User: The target is a gamma-glutamylcyclotransferase family protein from Gammaproteobacteria.

Target sequence: MSDRVFVYGTLRRGEVNHHLMSGAEYCGEHVTLPRYRMIHLGAYPGVVEGGNTAIVGEIYRVNGQQFTQLDRLEDYPRLYNRKLIPTPWGSAWIYTYRGVRNGRPVIPGGDWLGQQRPGPFSLY

Starting nanobody, numbered sequentially along the chain: QVQLQQSGGGLVQAGGSLRLSCAASGRTSSVYAVGWFRQAPGKEREFVGGIYIKSGDTTYADSVRGRFTISRDDAKATVYLQMNSLKPEDTAVYYCATVLVWYRRGIRQVEYIWGQGTQVTVSS

A model of the two together, with the target as the first chain:
């Protein structure tokens, strides 16, 4: 069982929930294969299977308490599921969104931080 | 600037084998990962397998695990999909896709380039 997580949203460096990664070992940045879609859920993103987008994120090694906190934050397994993906540091967990996605905007670049621009799709 | 040329494919009887090629030219040092995808008529494009260039790590969809193998020839900047024990349900247009990662003035750039597609037809 892997102790690495791939974070692509509010857990990333500089984001509102990053404090939950305090003390976790930062491994590096990673870009997935383009097999996903990132959707805008308001205050956070969701990644779903079946699109043509690579997801930009960060890899951390977490302890058991942190992993439990991440599962709680993501409301696993109800709101988000998780699966293993390969990374340069070995297998890592990605959380995949399970909720309603009809009518939600797509984030076409697959990078939550890269979509923070002024305009009609800006969070603020 | 990376261009992709796919080759291989064609008609084969069930149980047979084919090898697809995805050759990159241009600034190939920016190629981070290569994925293989397929799309059968009336179906969504689905992930088949992929390779991360630096690590050599491969991953496969469950439907092809044990039958398909991804390899590479770094000197030719080419990735191969070896398809063995082919079944009629493997009939599809196969695409390679590259994830390019490079830096401009310290800022990460991510780009995806899709091959033109090649038809694979498996007769019973």

Model: All structures and outcomes here are computed predictions, and none has been checked by experiment.

User: What does the binder trial Val34→Tyr/Val99→Met/Arg108→Leu do?

Model: In CDR1, Val34 grazes target Leu33. In CDR3, Val99 rests on target Pro34, while Arg108 forms a salt bridge with target Glu29 near the like-charged Arg12. Computed binding is essentially unchanged, so the starting design remains the current lead. The pose shifts, with Met99 meeting target Val31 and Ala54, and Leu108 meeting Glu29, Val31 and Val56. New nonpolar contact may offset the lost salt bridge.

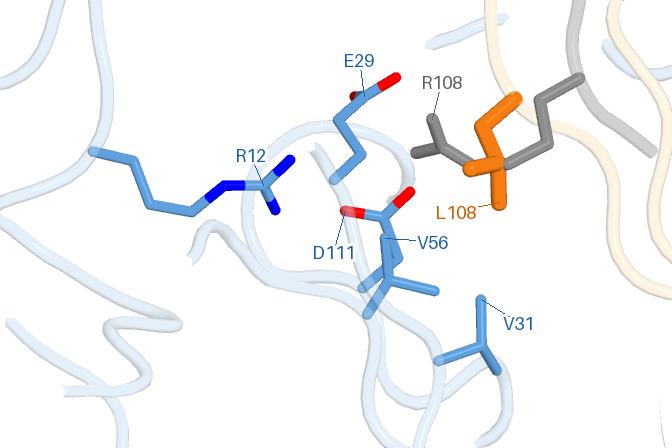
Arg108→Leu near target Glu29, Val31 and Val56, with the old side chain gray, the new one orange and target residues blue. Only one of the repeated predictions is pictured each time, with dashes for its possible hydrogen bonds; the text goes by what most predictions agree on, which may be fewer bonds.

User: And Val99→Arg alone?

Model: This replaces the valine against target Pro34. The predicted loss is large, and no reliable pose emerges. A long, charged side chain probably suits this nonpolar spot poorly.

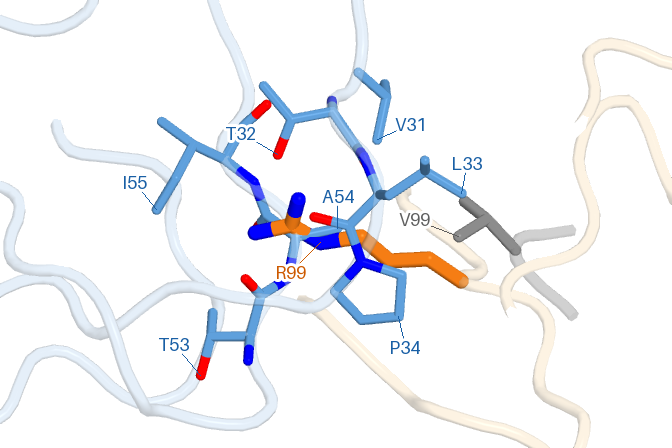
Val99→Arg, overlaid on the earlier pose, near target Val31, Pro34 and Ala54.

User: What about Tyr52→His/Val99→Tyr?

Model: Tyr52 in CDR2 lies against target His30, Leu33 and Pro86, and Val99 against Pro34. The modelled interface deteriorates sharply, leaving the pose uncertain. Histidine may cover too little surface, or tyrosine may crowd position 99.

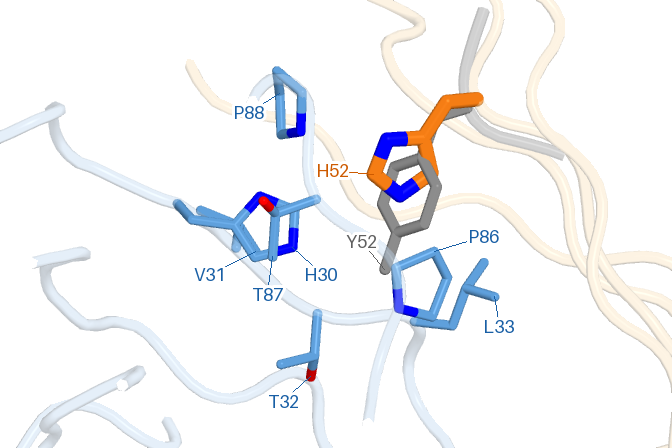
Tyr52→His, overlaid on the earlier pose, near target His30, Leu33 and Pro86.

User: How does Val34→Gln/Gly35→Asn/Tyr103→Arg fare?

Model: Val34 and Gly35 only brush target Leu33, as CDR3's Tyr103 does target Glu29. Computed binding falls steeply, with no dependable pose. Such faint contacts do not explain it, though polar replacements at 34 and 35 could disturb the nanobody's own packing.

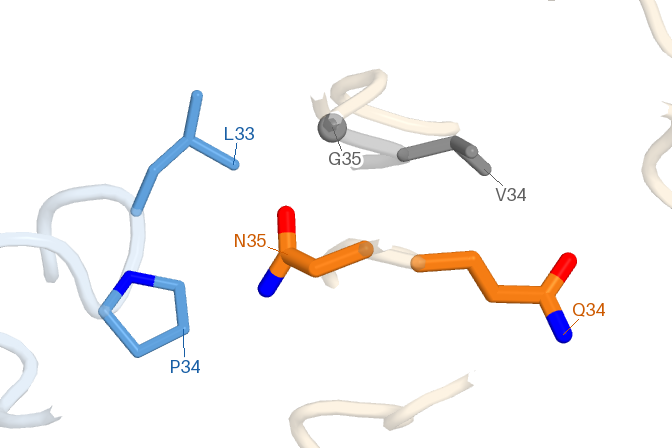
Val34→Gln and Gly35→Asn near target Leu33 and Pro34.

User: What happens with Tyr32→Trp/Tyr52→Arg?

Model: Tyr32 in CDR1 hydrogen-bonds to target His30 and touches Val31, while Tyr52 covers target His30, Leu33 and Pro86. The pair is predicted to weaken binding greatly, and placement becomes unreliable. Extra bulk at 32 or a charge against leucine and proline could be responsible.

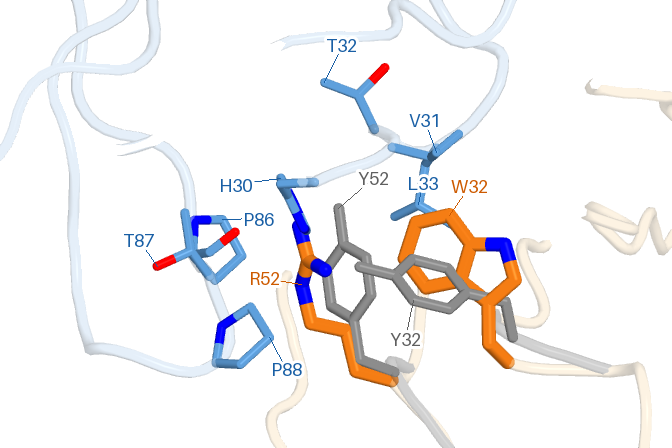
Tyr32→Trp/Tyr52→Arg, overlaid on the earlier pose, near target His30, Val31, Leu33 and Pro86.

User: And Gly50→Asn?

Model: This CDR2 glycine has only glancing contact with target Leu33. The mutation brings a large predicted loss and no trustworthy pose. Having no side chain may be what leaves room for that leucine.

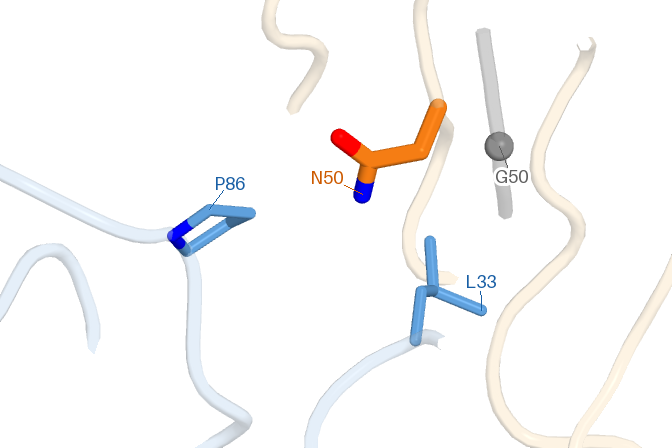
Gly50→Asn near target Leu33 and Pro86.

User: What does Tyr112→Phe do?

Model: Tyr112 in CDR3 sits against target Thr53 and Ala54 and hydrogen-bonds to the backbone of Ala54 and Gly109. Computed binding goes down, and the pose is in doubt. Phenylalanine lacks the hydroxyl, which may be needed to settle a large ring beside these backbone groups.

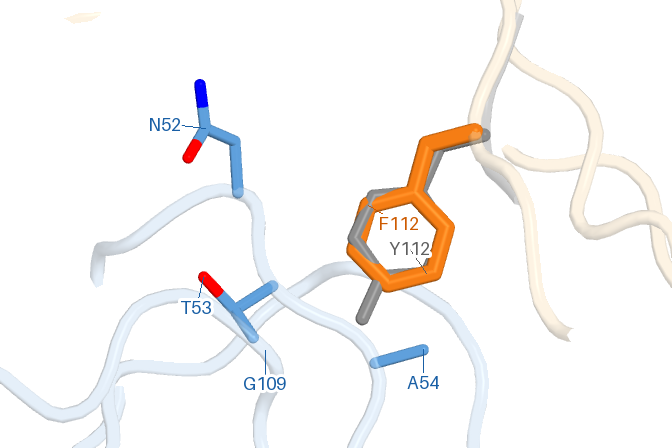
Tyr112→Phe near target Thr53, Ala54 and Gly109.

User: How about Tyr52→Asn/Arg108→Asn/Val110→Glu?

Model: Tyr52 contacts target His30, Leu33 and Pro86, Arg108 pairs with target Glu29, and CDR3's Val110 touches target Val31. The modelled interface deteriorates badly, with no convincing pose. Losing a ring and a salt bridge while putting charge on a nonpolar patch offers several possible causes.

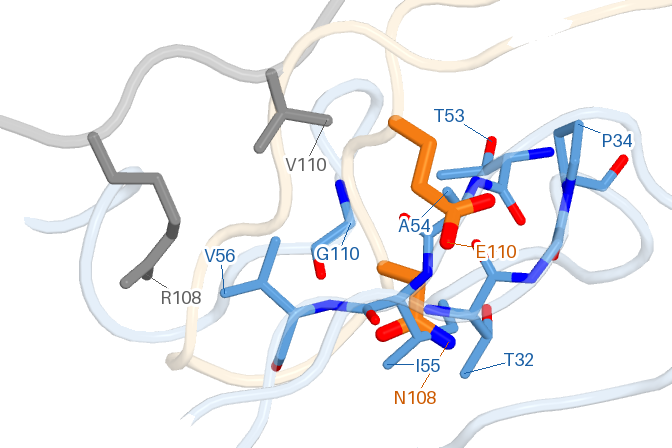
Arg108→Asn and Val110→Glu, overlaid on the earlier pose, near target Ala54, Ile55 and Val56.

User: And Val101→Ile?

Model: Val101 in CDR3 leans on target Val31. There is no clear predicted gain or loss, so the current lead stays. Isoleucine keeps the same partner, and its extra carbon apparently adds little.

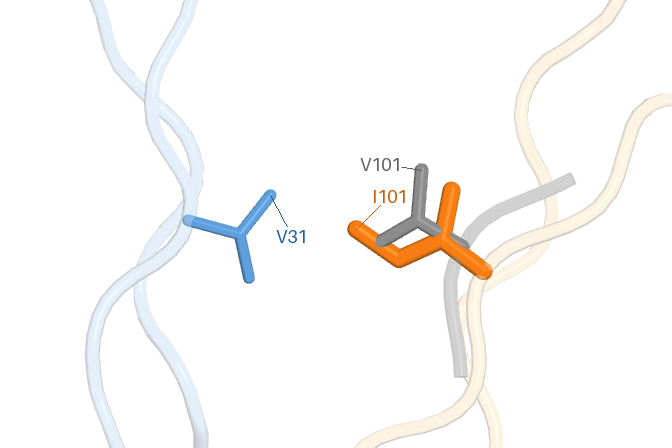
Val101→Ile beside target Val31.

User: What about Tyr112→Asp?

Model: This removes the ring on target Thr53 and Ala54, with its bonds to the Ala54 and Gly109 backbone. It is predicted to weaken binding. Aspartate still hydrogen-bonds to Ala54 but loses the packing and the Gly109 bond, suggesting that one polar contact cannot compensate.

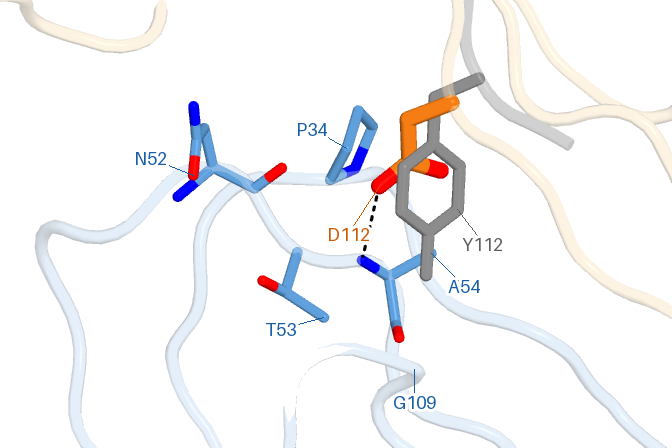
Tyr112→Asp near target Thr53, Ala54 and Gly109.

User: How does Val110→Leu fare?

Model: Val110 rests on target Val31. The modelled interface improves, and this variant becomes the current lead. Leucine keeps that contact, and binder Tyr52 now also reaches target Thr32, although binder Val101 loses Val31. The longer nonpolar side chain may fill the space better.

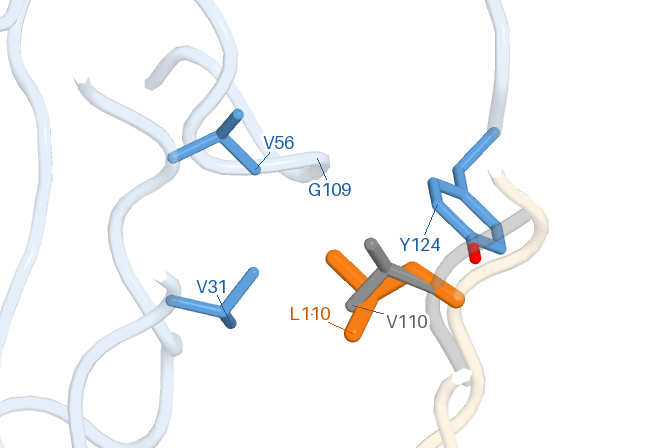
Val110→Leu near target Val31 and Val56.

User: What does Tyr52→Trp do on that background?

Model: Tyr52 now touches target His30, Thr32, Leu33 and Pro86 and hydrogen-bonds to the Leu33 backbone. Computed binding drops sharply. Tryptophan covers the same residues but bonds to the target's Val31 backbone instead, while binder Tyr32 loses target His30 and binder Ala33 loses target Leu33. The larger ring may be displacing CDR1.

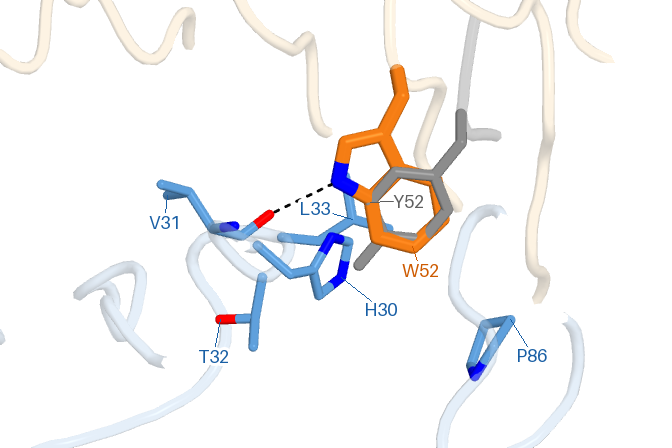
Tyr52→Trp among target His30, Val31, Thr32, Leu33 and Pro86.

User: And Gly35→Asn/Tyr103→Ile/Tyr112→Gly?

Model: Gly35 skims target Leu33, Tyr103 skims target Glu29, and Tyr112 lies on target Thr53 and Ala54, bonding to the latter's backbone. The result is a large predicted loss with an unresolved pose. Crowding at 35 or stripping away the side chain at 112 might contribute, but neither is tested alone.

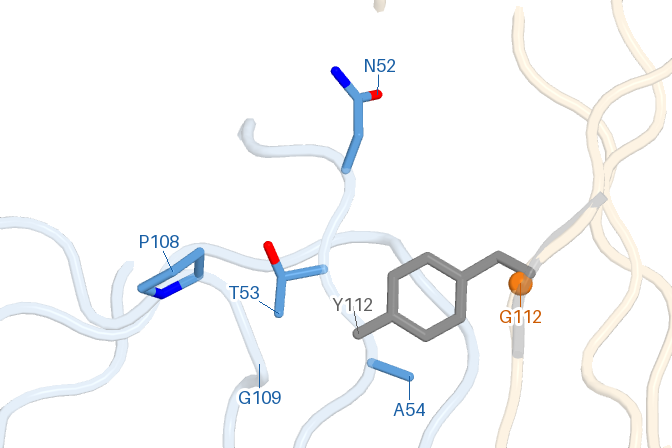
Tyr112→Gly, overlaid on the earlier pose, near target Thr53, Ala54 and Gly109.

User: What happens with Ile51→Val/Val99→Leu/Leu110→Ile?

Model: Ile51 in CDR2 is at the fringe of target Leu33, Val99 meets target Pro34, and Leu110 meets target Val31. Computed binding holds about level, and the current lead is retained. Leu99 reaches target Val31 and Ala54, while Ile110 only grazes Val31 and Val56, so the changes may cancel.

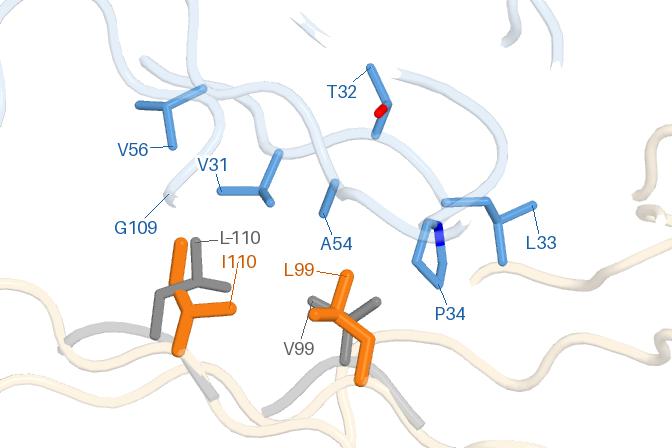
Val99→Leu and Leu110→Ile near target Val31, Pro34, Ala54 and Val56.

User: How about Tyr52→Trp/Asp57→Leu/Glu111→Thr?

Model: Tyr52 spans target His30, Thr32, Leu33 and Pro86. Asp57 in CDR2 brushes target Pro86 and Thr87, and Glu111 in CDR3 has no lasting target contact. Together the mutations are predicted to strengthen binding, and all three enter the current lead.

Trp52 makes the same contacts as before, but Leu57 now packs against target Pro86 and Thr87, and binder Ser55 reaches target Pro88. Since tryptophan alone gives a large predicted loss, one or both companions make the difference. Leucine plausibly suits this proline-rich patch better than aspartate, though removing Glu111's charge may also matter.

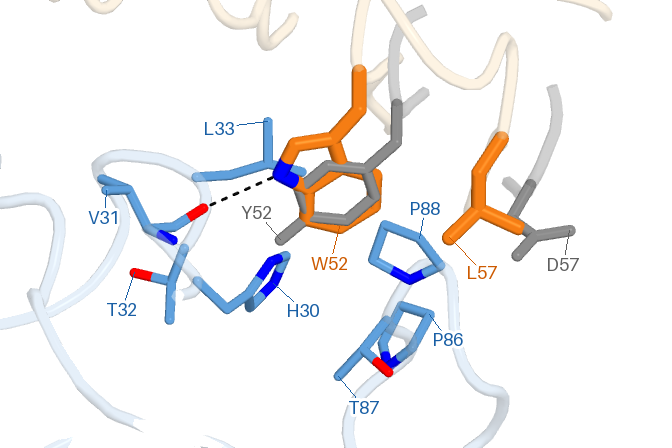
Tyr52→Trp and Asp57→Leu near target Leu33, Pro86, Thr87 and Pro88.

User: And Val34→Ile?

Model: Val34 makes only marginal contact with target Leu33. The modelled interface deteriorates markedly. Isoleucine is just as peripheral, and binder Arg45 loses a hydrogen bond to target Asn52, but the contacts hardly account for so large an effect.

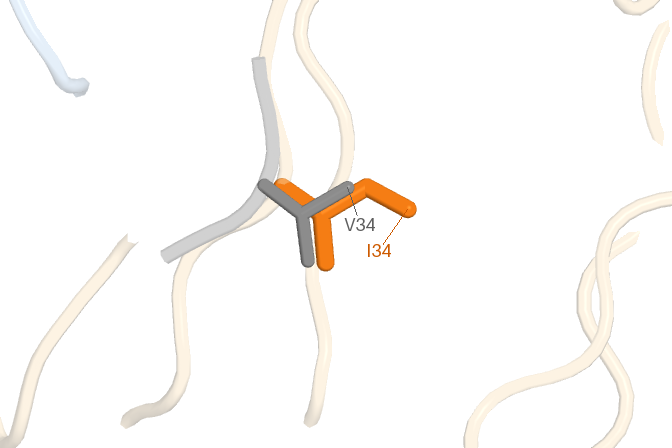
Val34→Ile, with no target residue close enough to be drawn.

User: What does Leu110→Ala do?

Model: Leu110 now lies across target Val31 and Val56. Computed binding goes down substantially. Alanine scarcely reaches Val56, and binder Tyr112 loses its packing and hydrogen bond with target Ala54. A methyl group is probably too small to fill this patch.

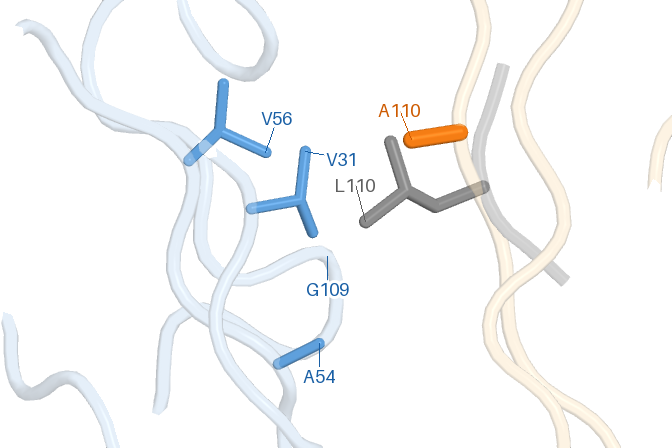
Leu110→Ala near target Val31, Ala54 and Val56.

User: What about Leu110→Val/Tyr112→Thr?

Model: Leu110 covers target Val31 and Val56. Tyr112 touches target Pro34, Thr53 and Ala54 and bonds to the Ala54 and Gly109 backbone. The pair yields a large predicted gain and becomes the current lead.

Val110 keeps target Val56 and Thr112 keeps target Pro34, without tyrosine's hydrogen bonds. These reduced contacts do not explain the gain. Two compact, branched side chains may let CDR3 sit more comfortably, but neither mutation is isolated on this background.

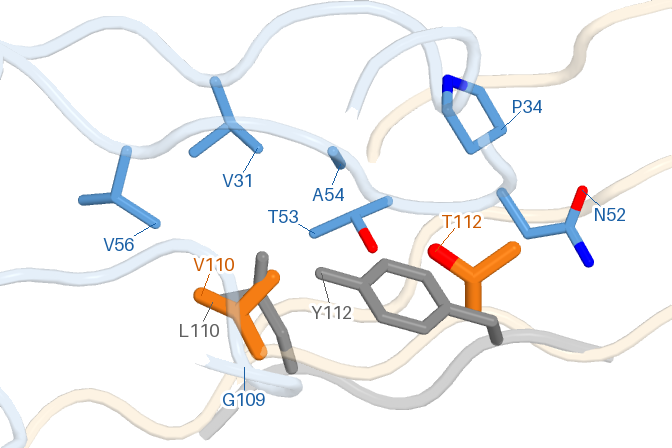
Leu110→Val and Tyr112→Thr near target Pro34, Ala54 and Val56.

User: Which design is best overall?

Model: That last variant, which shows a large predicted gain over the start and a confidently modelled interface. It carries Tyr52→Trp/Asp57→Leu/Glu111→Thr/Tyr112→Thr, with position 110 back to valine.

Final sequence: QVQLQQSGGGLVQAGGSLRLSCAASGRTSSVYAVGWFRQAPGKEREFVGGIWIKSGLTTYADSVRGRFTISRDDAKATVYLQMNSLKPEDTAVYYCATVLVWYRRGIRQVTTIWGQGTQVTVSS

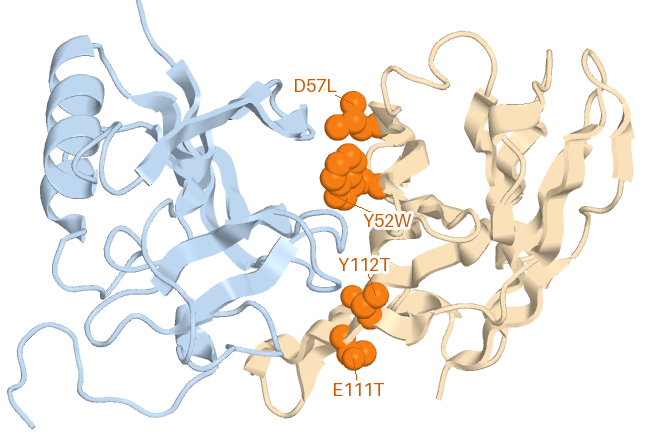
The final complex, with the target pale blue, the binder pale orange and side chains that differ from the start as orange spheres.

User: So what does this target want from a binder?

Model: The predictions favor largely nonpolar coverage of the target's His30 to Pro34 stretch, its Pro86 to Pro88 patch, and Ala54 and Val56. On the binder, that means an aromatic residue at 52, with tryptophan favored only alongside Leu57 and Thr111. Tyr32 bonds to the target's Val31 backbone, and framework Phe37 and Phe47 cover target Leu33, Pro34 and Arg35.

In CDR3, the predictions favor a medium-sized nonpolar side chain at 99 and valine or leucine at 110, depending on its neighbours. The best design pairs Val110 with Thr112. Its Arg108 forms salt bridges with target Glu29 and Asp111, though leucine is tolerated there in one combination.

The binder changes to avoid are arginine at 99, asparagine at 50, isoleucine at 34, alanine at 110, and phenylalanine or aspartate at 112. Replacing Gly35 or putting histidine, arginine or asparagine at 52 also looks unfavorable, although those mutations appear only in combinations.